# Fitting a nanobody to the PRD domain of LicT

How does a binder grip a largely helical surface where oily side chains lie among charged ones? Covering hydrocarbon is usually favorable, but taking water away from a charge is costly unless a partner replaces it. Our target, the PRD domain of the Bacillus subtilis transcription antiterminator LicT, poses this problem to a 121-residue nanobody.

Target sequence: NIINITKVMQEILSIVKYHFKIEFNEESLHYYRFVTHLKFFAQRLFNGTHMESQDDFLLDTVKEKYHRAYECTKKIQTYIEREYEHKLTSDELLYLTIHIERVVKQA

Starting nanobody: QGQLVESGGGLVQPGGSLRLSCADAGDKSGIIIKAWYRQAPGKERELVARIFDDDDKNYADFVKGRFTISRDNAKSTLYLQMNSLKPEDTAMYYCARLQLSDYRFGFSLYWGQGTRVTVSA

In silico complex, binder last:
């Protein structure tokens, strides 16, 4: 459902915006990639597709290196679990964290 | 894919130095990490060093300051400067690139064919 996909995307963008207290640079490549990622994430959320992590050691490294972005990802996890009863996989956590870090670095 | 090509390996005496190079002509969009791994006969492949797109670097504990990872973005080349080499550093050394997929949840991990380093008297 395209309306539900848009709602999820907008809420996630809002969570990031307020977590970092930023305005997005909507002309940046990082913003384009983040929004594209959010679209595919939302599609997977409603399709129920599951993917496994390729490298658990990478997630631990990313948690430590990009701590603020990972904390934002945890807020997104809370929202998704509450509203859609979907538990984020390690790949989803890793991917969101990296994209958030990149987009906020450009903001 | 065959986009990663390592060079600079060889036979060297203990205490010697080598500089490994990795030519990477691949798409740099979405690249998060470039790394060197090694695999000695009969052992599992292990991380040696990694470098993030912001130049932050991590080294395995066994490196103990002997190796330095670096890159030249203009030449699309990753380097590993290896000093104070020991016989236990003998291994096949592989260049790796972890890249985000733009349209899927996932990561692509690309490997080179490797370059052999032998540390022997």
């Amino acid at each position: 459902n395209i309306i539900n996909i848009t709602k999820v995307m907008q809420e996630i963008l809002s969570i990031v915006k307020y977590h970092f207290k930023i305005e997005f640079n909507e002309e940046s490549l990082h913003y384009y990639r983040f929004v594209t990622h959010l679209k595919f994430f939302a599609q997977r959320l409603f399709n129920g597709t599951h993917m496994e992590s390729q490298d658990d050691f990478l997630l631990d490294t990313v948690k430590e290196k990009y701590h603020r972005a990972y904390e934002c990802t945890k807020k997104i996890q809370t929202y998704i679990e509450r509203e859609y009863e979907h538990k984020l996989t390690s790949d989803e956590l890793l991917y969101l964290t990296i994209h958030i870090e990149r987009v906020v670095k450009q903001a | 894919q065959g986009q990663l090509v390592e060079s600079g390996g060889g036979l060297v005496q203990p205490g010697g130095s080598l500089r490994l190079s990795c030519a990477d002509a691949g798409d740099k969009s979405g690249i998060i990490i470039k790394a060197w791994y090694r695999q000695a006969p009969g052992k599992e492949r292990e991380l040696v060093a990694r470098i993030f797109d912001d130049d932050d670097k991590n080294y395995a504990d066994f490196v103990k300051g002997r190796f330095t990872i670096s890159r030249d973005n203009a030449k699309s080349t990753l380097y590993l400067q290896m000093n104070s080499l020991k016989p236990e550093d003998t291994a096949m050394y592989y260049c790796a690139r972890l890249q985000l997929s733009d349209y899927r949840f996932g990561f692509s991990l690309y490997w080179g064919q490797g370059t052999r380093v032998t540390v022997s008297a």

Every complex here is a computed model, so each binding outcome is a prediction rather than a measurement. Numbering runs sequentially along each chain, not by an antibody scheme. Mutations are always in the binder, whose recognition loops are CDR1, CDR2 and CDR3, and each variant is built from and compared with the best design so far.

## 1. Positions 98 and 107

Problem: Suppose we change Leu98 to Phe and Phe107 to Thr, both in CDR3. What happens to binding?

Solution: It is predicted to improve, and both mutations carry forward. The starting design has no reliable placement on the target. Now Phe98 rests against target Leu58 and Leu94, while Thr107 grazes target Gln54 and Asp91. An aromatic ring plausibly suits the leucines, and a small polar group the polar neighbors, but their contributions cannot be separated.

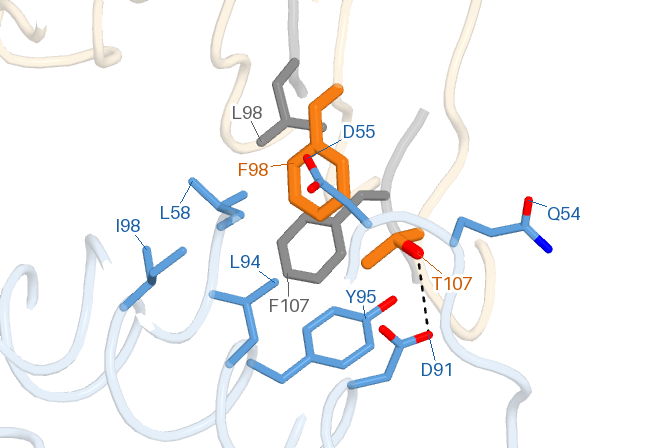
Leu98 to Phe and Phe107 to Thr near target Leu58, Asp91 and Leu94, with old side chains gray, new ones orange and target residues blue. These views use one predicted model apiece and draw its polar contacts as dashes; a bond that most other predictions lack is treated as absent in the text.

## 2. Positions 104, 105 and 107

Problem: Would you call Arg104 to Val, Phe105 to Trp and Thr107 to His, all in CDR3, a gain or a loss?

Solution: Seemingly neither; the prediction is a wash, and none is kept. Position 104 stays peripheral. Trp105 retains phenylalanine's target partners, Arg44 and Met51, and adds Phe40 and Thr49, while His107 hydrogen-bonds to target Tyr95. Extra contacts evidently need not make a better design.

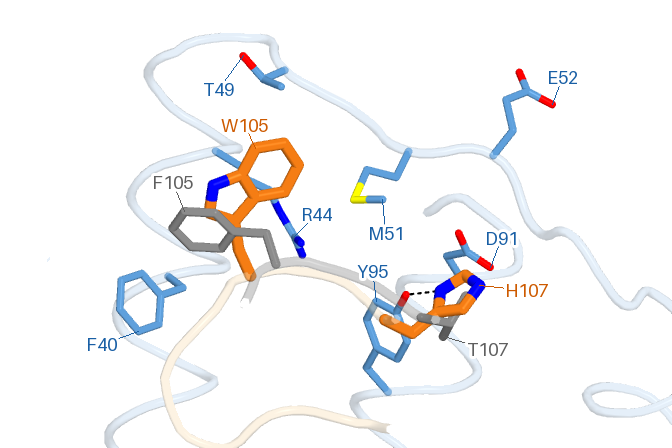
Phe105 to Trp and Thr107 to His near target Phe40, Arg44 and Tyr95.

## 3. Positions 30 and 102

Problem: What happens to binding with Gly30 to Ser in CDR1 and Asp102 to Arg in CDR3?

Solution: It is expected to stay put, so neither is retained. Asp102's salt bridge to target Arg33 disappears, but the binder shifts and CDR1 gains hydrogen bonds to target Arg33 and Arg102. These changes may offset each other.

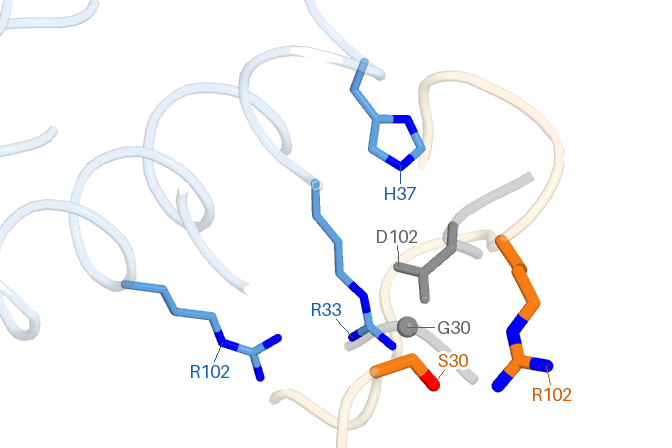
Gly30 to Ser and Asp102 to Arg with target Arg33, His37 and Arg102.

## 4. Positions 29 and 103

Problem: Which label fits Ser29 to Phe in CDR1 with Tyr103 to Asn in CDR3: gain, loss or neutral?

Solution: Neutral, by prediction, and we keep neither. The old residues have no steady partners. Phe29 now meets target Leu29, its backbone bonding to target Arg102, and Asn103 brushes target His37. However, the binder moves and gives up contacts with target Leu58, Lys65 and Ile98, perhaps cancelling any benefit.

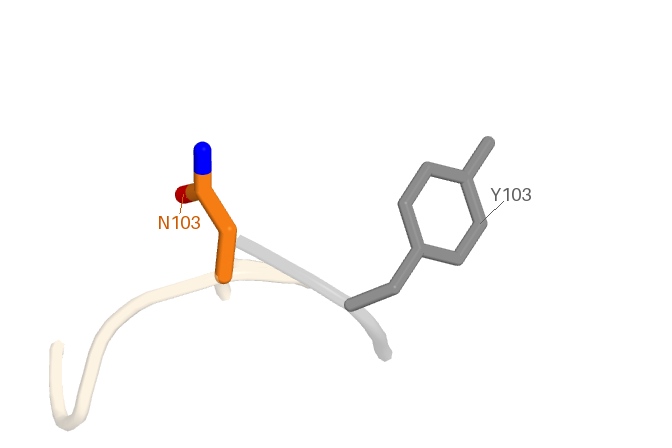
Tyr103 to Asn, with no target residue near enough to draw.

## 5. Positions 54, 100 and 109

Problem: Say I change Asp54 to Ile in CDR2, plus Leu100 to Ser and Leu109 to His in CDR3. What does binding do?

Solution: Predicted binding decreases sharply, and the variant is dropped. Beforehand, Asp54 pairs with target Lys105, Leu100 lies against target Tyr95, and Leu109 skims target Gln54. Afterward, no dependable binding arrangement emerges. Removing a salt bridge and a hydrophobic contact together could explain this, though no single mutation can be blamed.

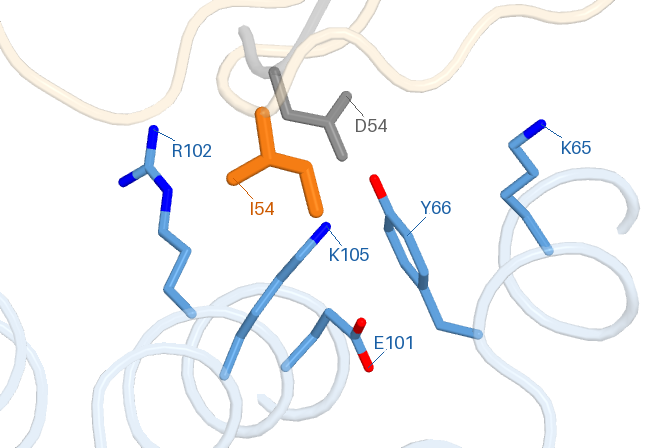
Asp54 to Ile with target Lys65, Arg102 and Lys105.

## 6. Positions 52, 101 and 106

Problem: Suppose we introduce Phe52 to Tyr in CDR2, with Ser101 to Thr and Gly106 to Trp in CDR3. How would binding respond?

Solution: It is predicted to weaken, so we discard all three. Originally, Phe52 contacts target Leu58, Thr61 and Lys65, Ser101 has no regular partner, and Gly106's backbone hydrogen-bonds to target Tyr95. The variant cannot be placed with confidence. Tryptophan may be too bulky for glycine's position, but that is an inference.

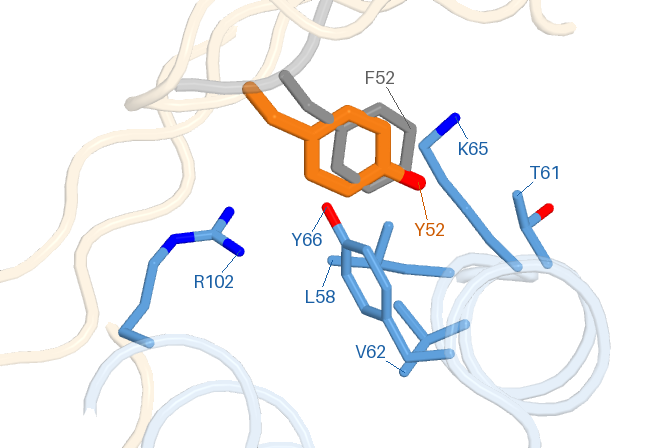
Phe52 to Tyr with target Leu58, Thr61 and Lys65.

## 7. Positions 29, 52 and 101

Problem: In your view, are Ser29 to Phe, Phe52 to Trp and Ser101 to Pro, one in each loop, a gain or a loss?

Solution: Seemingly a gain in predicted binding, and all three carry forward. In a shifted pose, Trp52 spans target Thr61, Val62, Lys65 and Tyr66; its broad ring plausibly suits both tyrosine and lysine's hydrocarbon stem. Replacing unengaged serines, Phe29 reaches target Arg33 and Pro101 meets target Tyr95. Phe29 also appears in neutral variant 4, so it does not guarantee improvement.

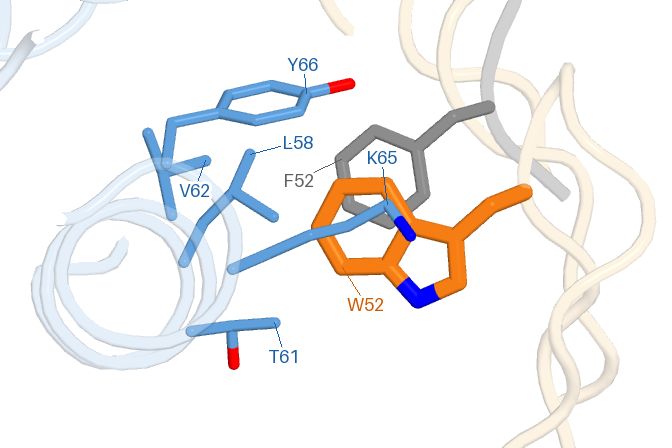
Phe52 to Trp with target Thr61, Val62, Lys65 and Tyr66.

## 8. Positions 56, 105 and 108

Problem: What happens with Asp56 to Trp in CDR2, plus Phe105 to Tyr and Ser108 to Ile in CDR3?

Solution: Modelled binding stays about level, and none is adopted. As the binder shifts, Trp56 covers target Thr61, Lys65 and Tyr66, and Tyr105 adds a hydrogen bond to target Arg44. Against that, Asp56's salt bridge to target Lys65 and Ser108's hydrogen bond to target Tyr95 vanish. The trade looks even.

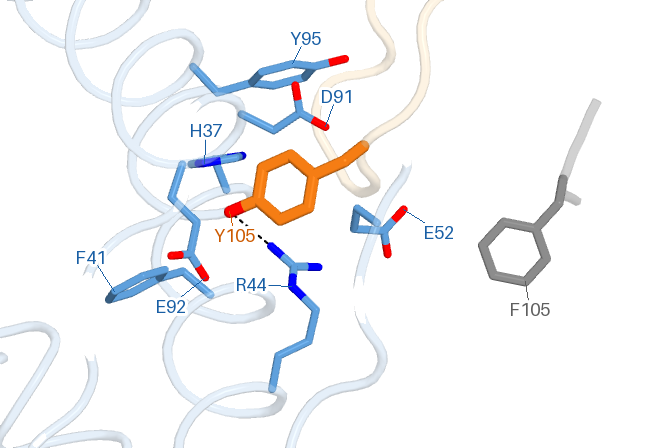
Phe105 to Tyr near target Arg44, Asp91 and Tyr95, with the old binder overlaid on the new pose.

## 9. Positions 28, 33 and 102

Problem: Gain, loss or neutral: Lys28 to Thr and Ile33 to Phe in CDR1, with Asp102 to Arg in CDR3?

Solution: A predicted gain, and all three join the best design so far. Phe33 settles against target Leu58, which isoleucine hardly reaches, suggesting better hydrophobic coverage. Position 28 has no lasting contact either way, and binder Arg102 only grazes target Leu29 and Arg33. The pose also shifts, bringing binder Leu109 onto target Phe57, so the benefit may be distributed.

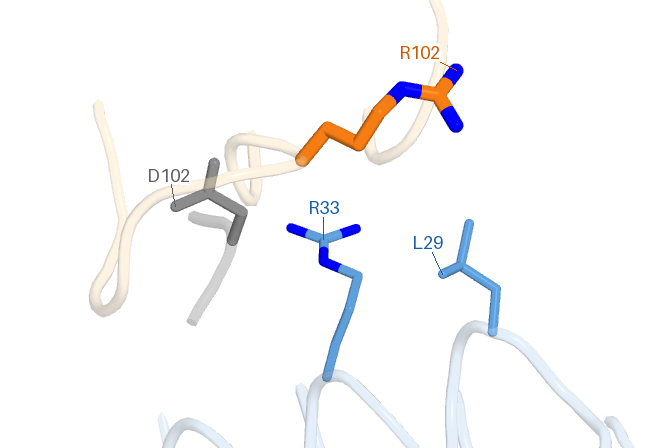
Asp102 to Arg near target Leu29 and Arg33, with the old binder overlaid on the new pose.

## 10. Positions 32, 34 and 105

Problem: Say I introduce Ile32 to Val and Lys34 to Met in CDR1, and Phe105 to Pro in CDR3. What happens?

Solution: Predicted binding increases, and all three are kept. Val32 holds target Ile98 but loses Tyr66, while position 34 remains unengaged. Of phenylalanine's target partners His37, Phe40, Arg44 and Met51, Pro105 retains only Phe40. These reduced contacts do not explain the gain. Proline may favor a useful loop shape, since binder Leu100 now meets target Tyr95 and binder Thr107 hydrogen-bonds to target Asp91.

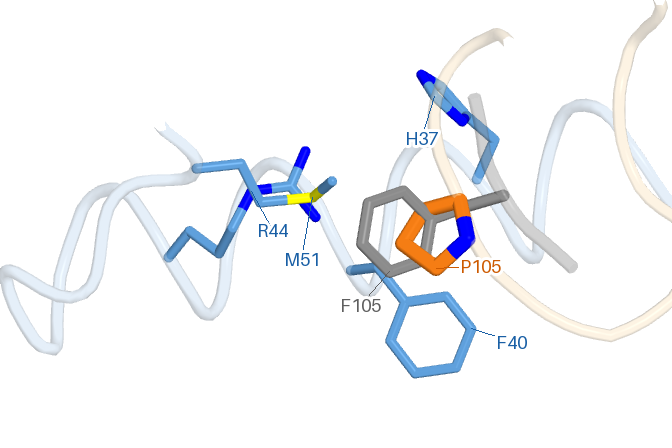
Phe105 to Pro with target His37, Phe40, Arg44 and Met51.

## 11. Positions 50 and 105

Problem: Suppose we change Arg50 to Tyr in CDR2 and Pro105 to Thr in CDR3. What would binding do?

Solution: It is predicted to weaken greatly, so neither stays. Tyr50 keeps target Thr61 and adds Leu58, while position 105 moves from target Phe40 to Arg44. The binder shifts, breaking its Asp54 salt bridge to target Lys65 and its Phe29 contact with target Leu29. This wider rearrangement may be the cost, and either mutation could cause it.

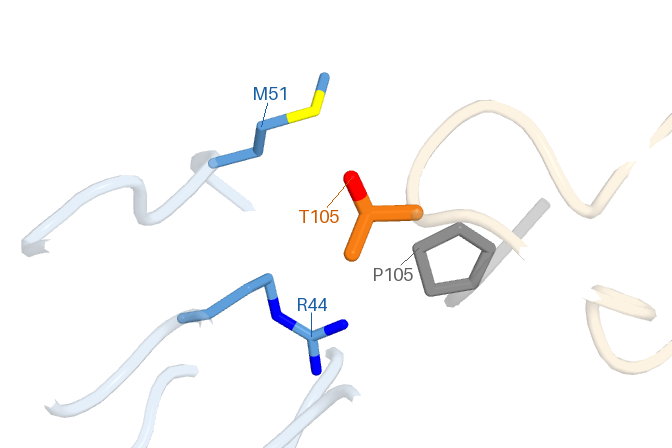
Pro105 to Thr near target Arg44 and Met51, with the old binder overlaid on the new pose.

## 12. Positions 53, 100 and 106

Problem: Would you judge Asp53 to Tyr in CDR2, with Leu100 to Asp and Gly106 to Tyr in CDR3, a gain or a loss?

Solution: A large predicted loss, and the variant is set aside. Asp100 gains a salt bridge to target Arg33 and hydrogen bonds to target His37 and His99, yet abandons leucine's contacts with target Tyr95 and Ile98. Tyr53 forfeits a salt bridge to target Arg102, and Tyr106 hydrogen-bonds to target Arg44. The new polar bonds may not repay the lost interactions and the cost of dehydrating a carboxylate.

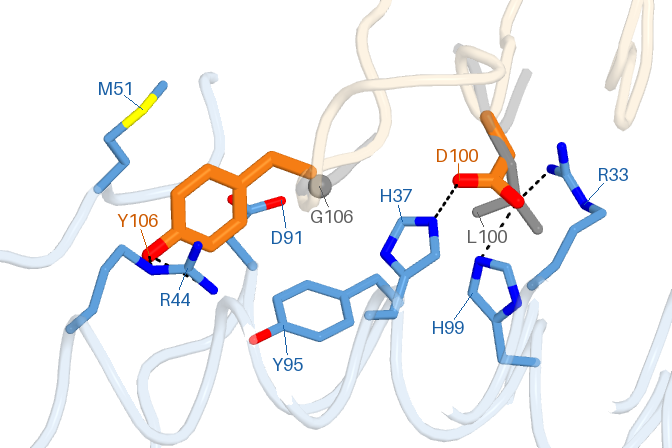
Leu100 to Asp and Gly106 to Tyr with target Arg33, Arg44, Tyr95 and His99.

## 13. Positions 31, 56 and 98

Problem: What happens with Ile31 to Leu, Asp56 to Glu and Phe98 to Leu, one in each loop?

Solution: Binding is expected to go down, and we retain none. Glu56 preserves the salt bridge to target Lys65, and Leu31 gains a backbone hydrogen bond to target Arg102. Leu98 is the likelier liability: it still touches target Leu58 but lacks phenylalanine's reach to target Leu94 and Ile98.

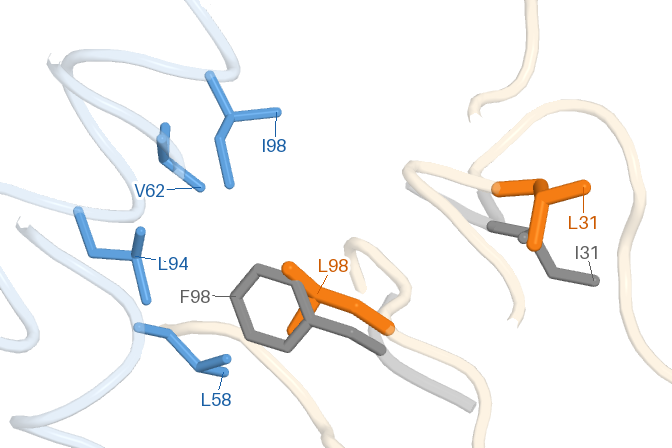
Phe98 to Leu and Ile31 to Leu with target Leu58, Leu94 and Ile98.

## 14. Positions 29, 99 and 101

Problem: How would you label Phe29 to Leu in CDR1, with Gln99 to Glu and Pro101 to Ser in CDR3?

Solution: Neutral, as computed, so the best design so far stands. Binder Leu29 still contacts target Leu29, though not Arg33, and position 99 remains without a steady partner. Ser101 keeps proline's hydrogen bond to target Arg33, probably because that bond uses the backbone.

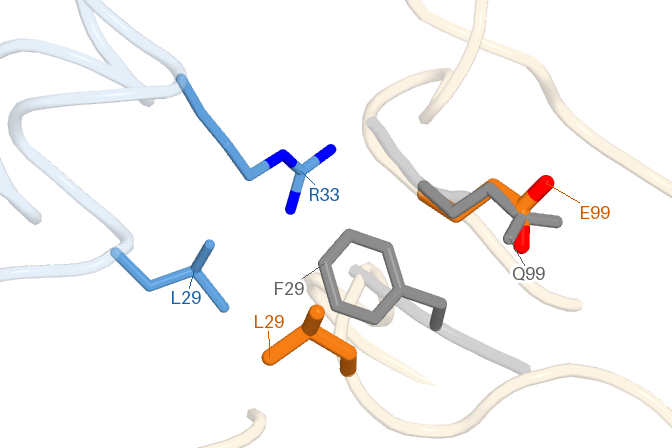
Phe29 to Leu and Gln99 to Glu with target Leu29 and Arg33.

## 15. Positions 31, 98 and 107

Problem: Say I change Ile31 to Asp in CDR1, plus Phe98 to Leu and Thr107 to Tyr in CDR3. What follows?

Solution: Predicted binding decreases, and none carries forward. Tyr107 maintains the hydrogen bond to target Asp91, and Asp31 makes a backbone bond to target Arg102, but Leu98 again loses target Leu94 and Ile98. This echoes variant 13 and suggests that the ring matters, although both variants also replace binder Ile31.

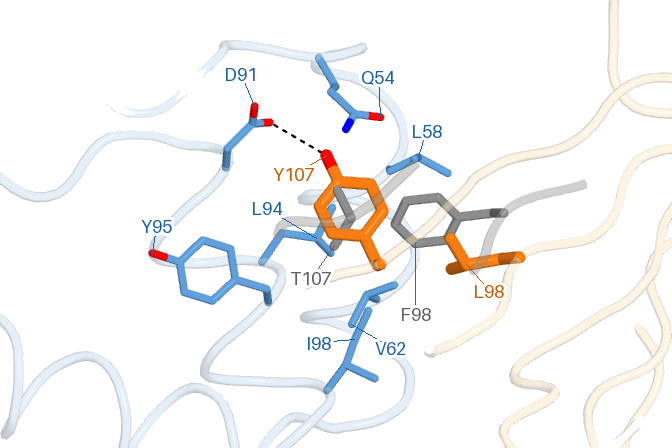
Thr107 to Tyr and Phe98 to Leu with target Leu58, Asp91, Leu94 and Tyr95.

## 16. Positions 105 and 106

Problem: Suppose CDR3 receives Pro105 to Gln and Gly106 to Phe. What would happen to binding?

Solution: It is expected to weaken, and both are rejected. Gln105 loses proline's contact with target Phe40. Phe106 meets target Met51, whereas glycine skims target His37, Asp91 and Tyr95. Binder Leu100 also leaves target Tyr95, and binder Pro101 loses its bond to target Arg33, suggesting a disturbed loop.

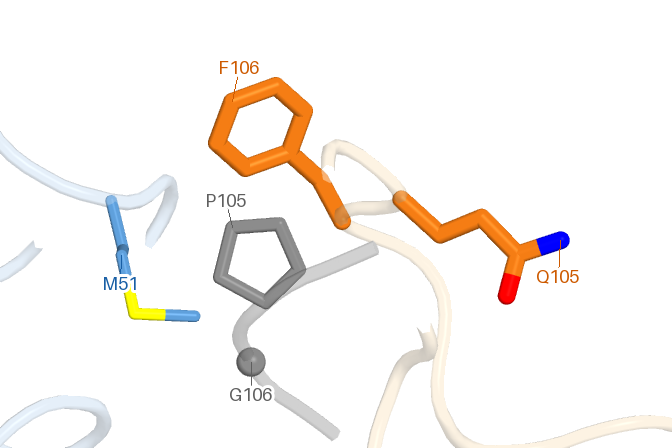
Pro105 to Gln and Gly106 to Phe near target Met51, with the old binder overlaid on the new pose.

## What this target wants

Variant 10 is the best design overall, combining the mutations of variants 1, 7, 9 and 10. Its predicted binding is far better than the starting design's, with moderate confidence in the modelled interface.

Final nanobody: QGQLVESGGGLVQPGGSLRLSCADAGDTFGIVFMAWYRQAPGKERELVARIWDDDDKNYADFVKGRFTISRDNAKSTLYLQMNSLKPEDTAMYYCARFQLPRYRPGTSLYWGQGTRVTVSA

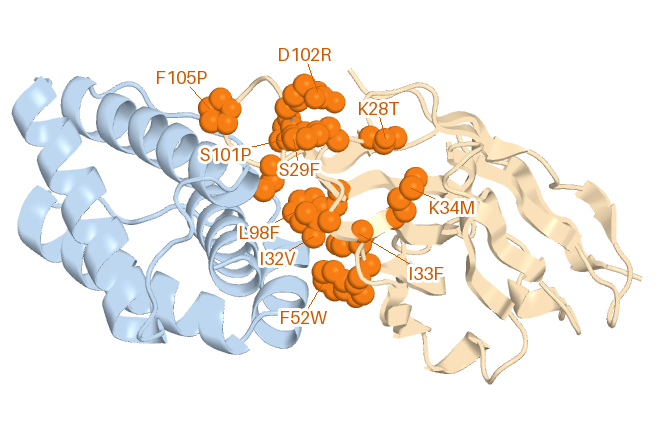
The whole final complex, with target pale blue, binder pale orange and side chains that differ from the start as orange spheres.

The predictions favor a hydrophobic center. Binder Phe33, Phe98, Leu109 and framework Tyr37 together cover target Phe57, Leu58 and Leu94, while binder Val32 and Leu100 meet target Ile98, the leucine also reaching target Tyr95. Binder Trp52 supplies a broad ring against target Thr61, Lys65 and Tyr66.

Around this center, they favor acidic binder residues at 53, 54 and 56 facing target Arg102 and Lys65, and a compact Pro105, Gly106, Thr107 stretch beside target Phe40 and Asp91. Binder positions 29 and 101 appear more forgiving.

Because mutations always come in groups, individual assignments remain inferences. Still, the predictions argue against a polar residue at binder position 100, an aromatic at 106, shrinking Phe98 to Leu, or giving up the aspartates at 53 and 54.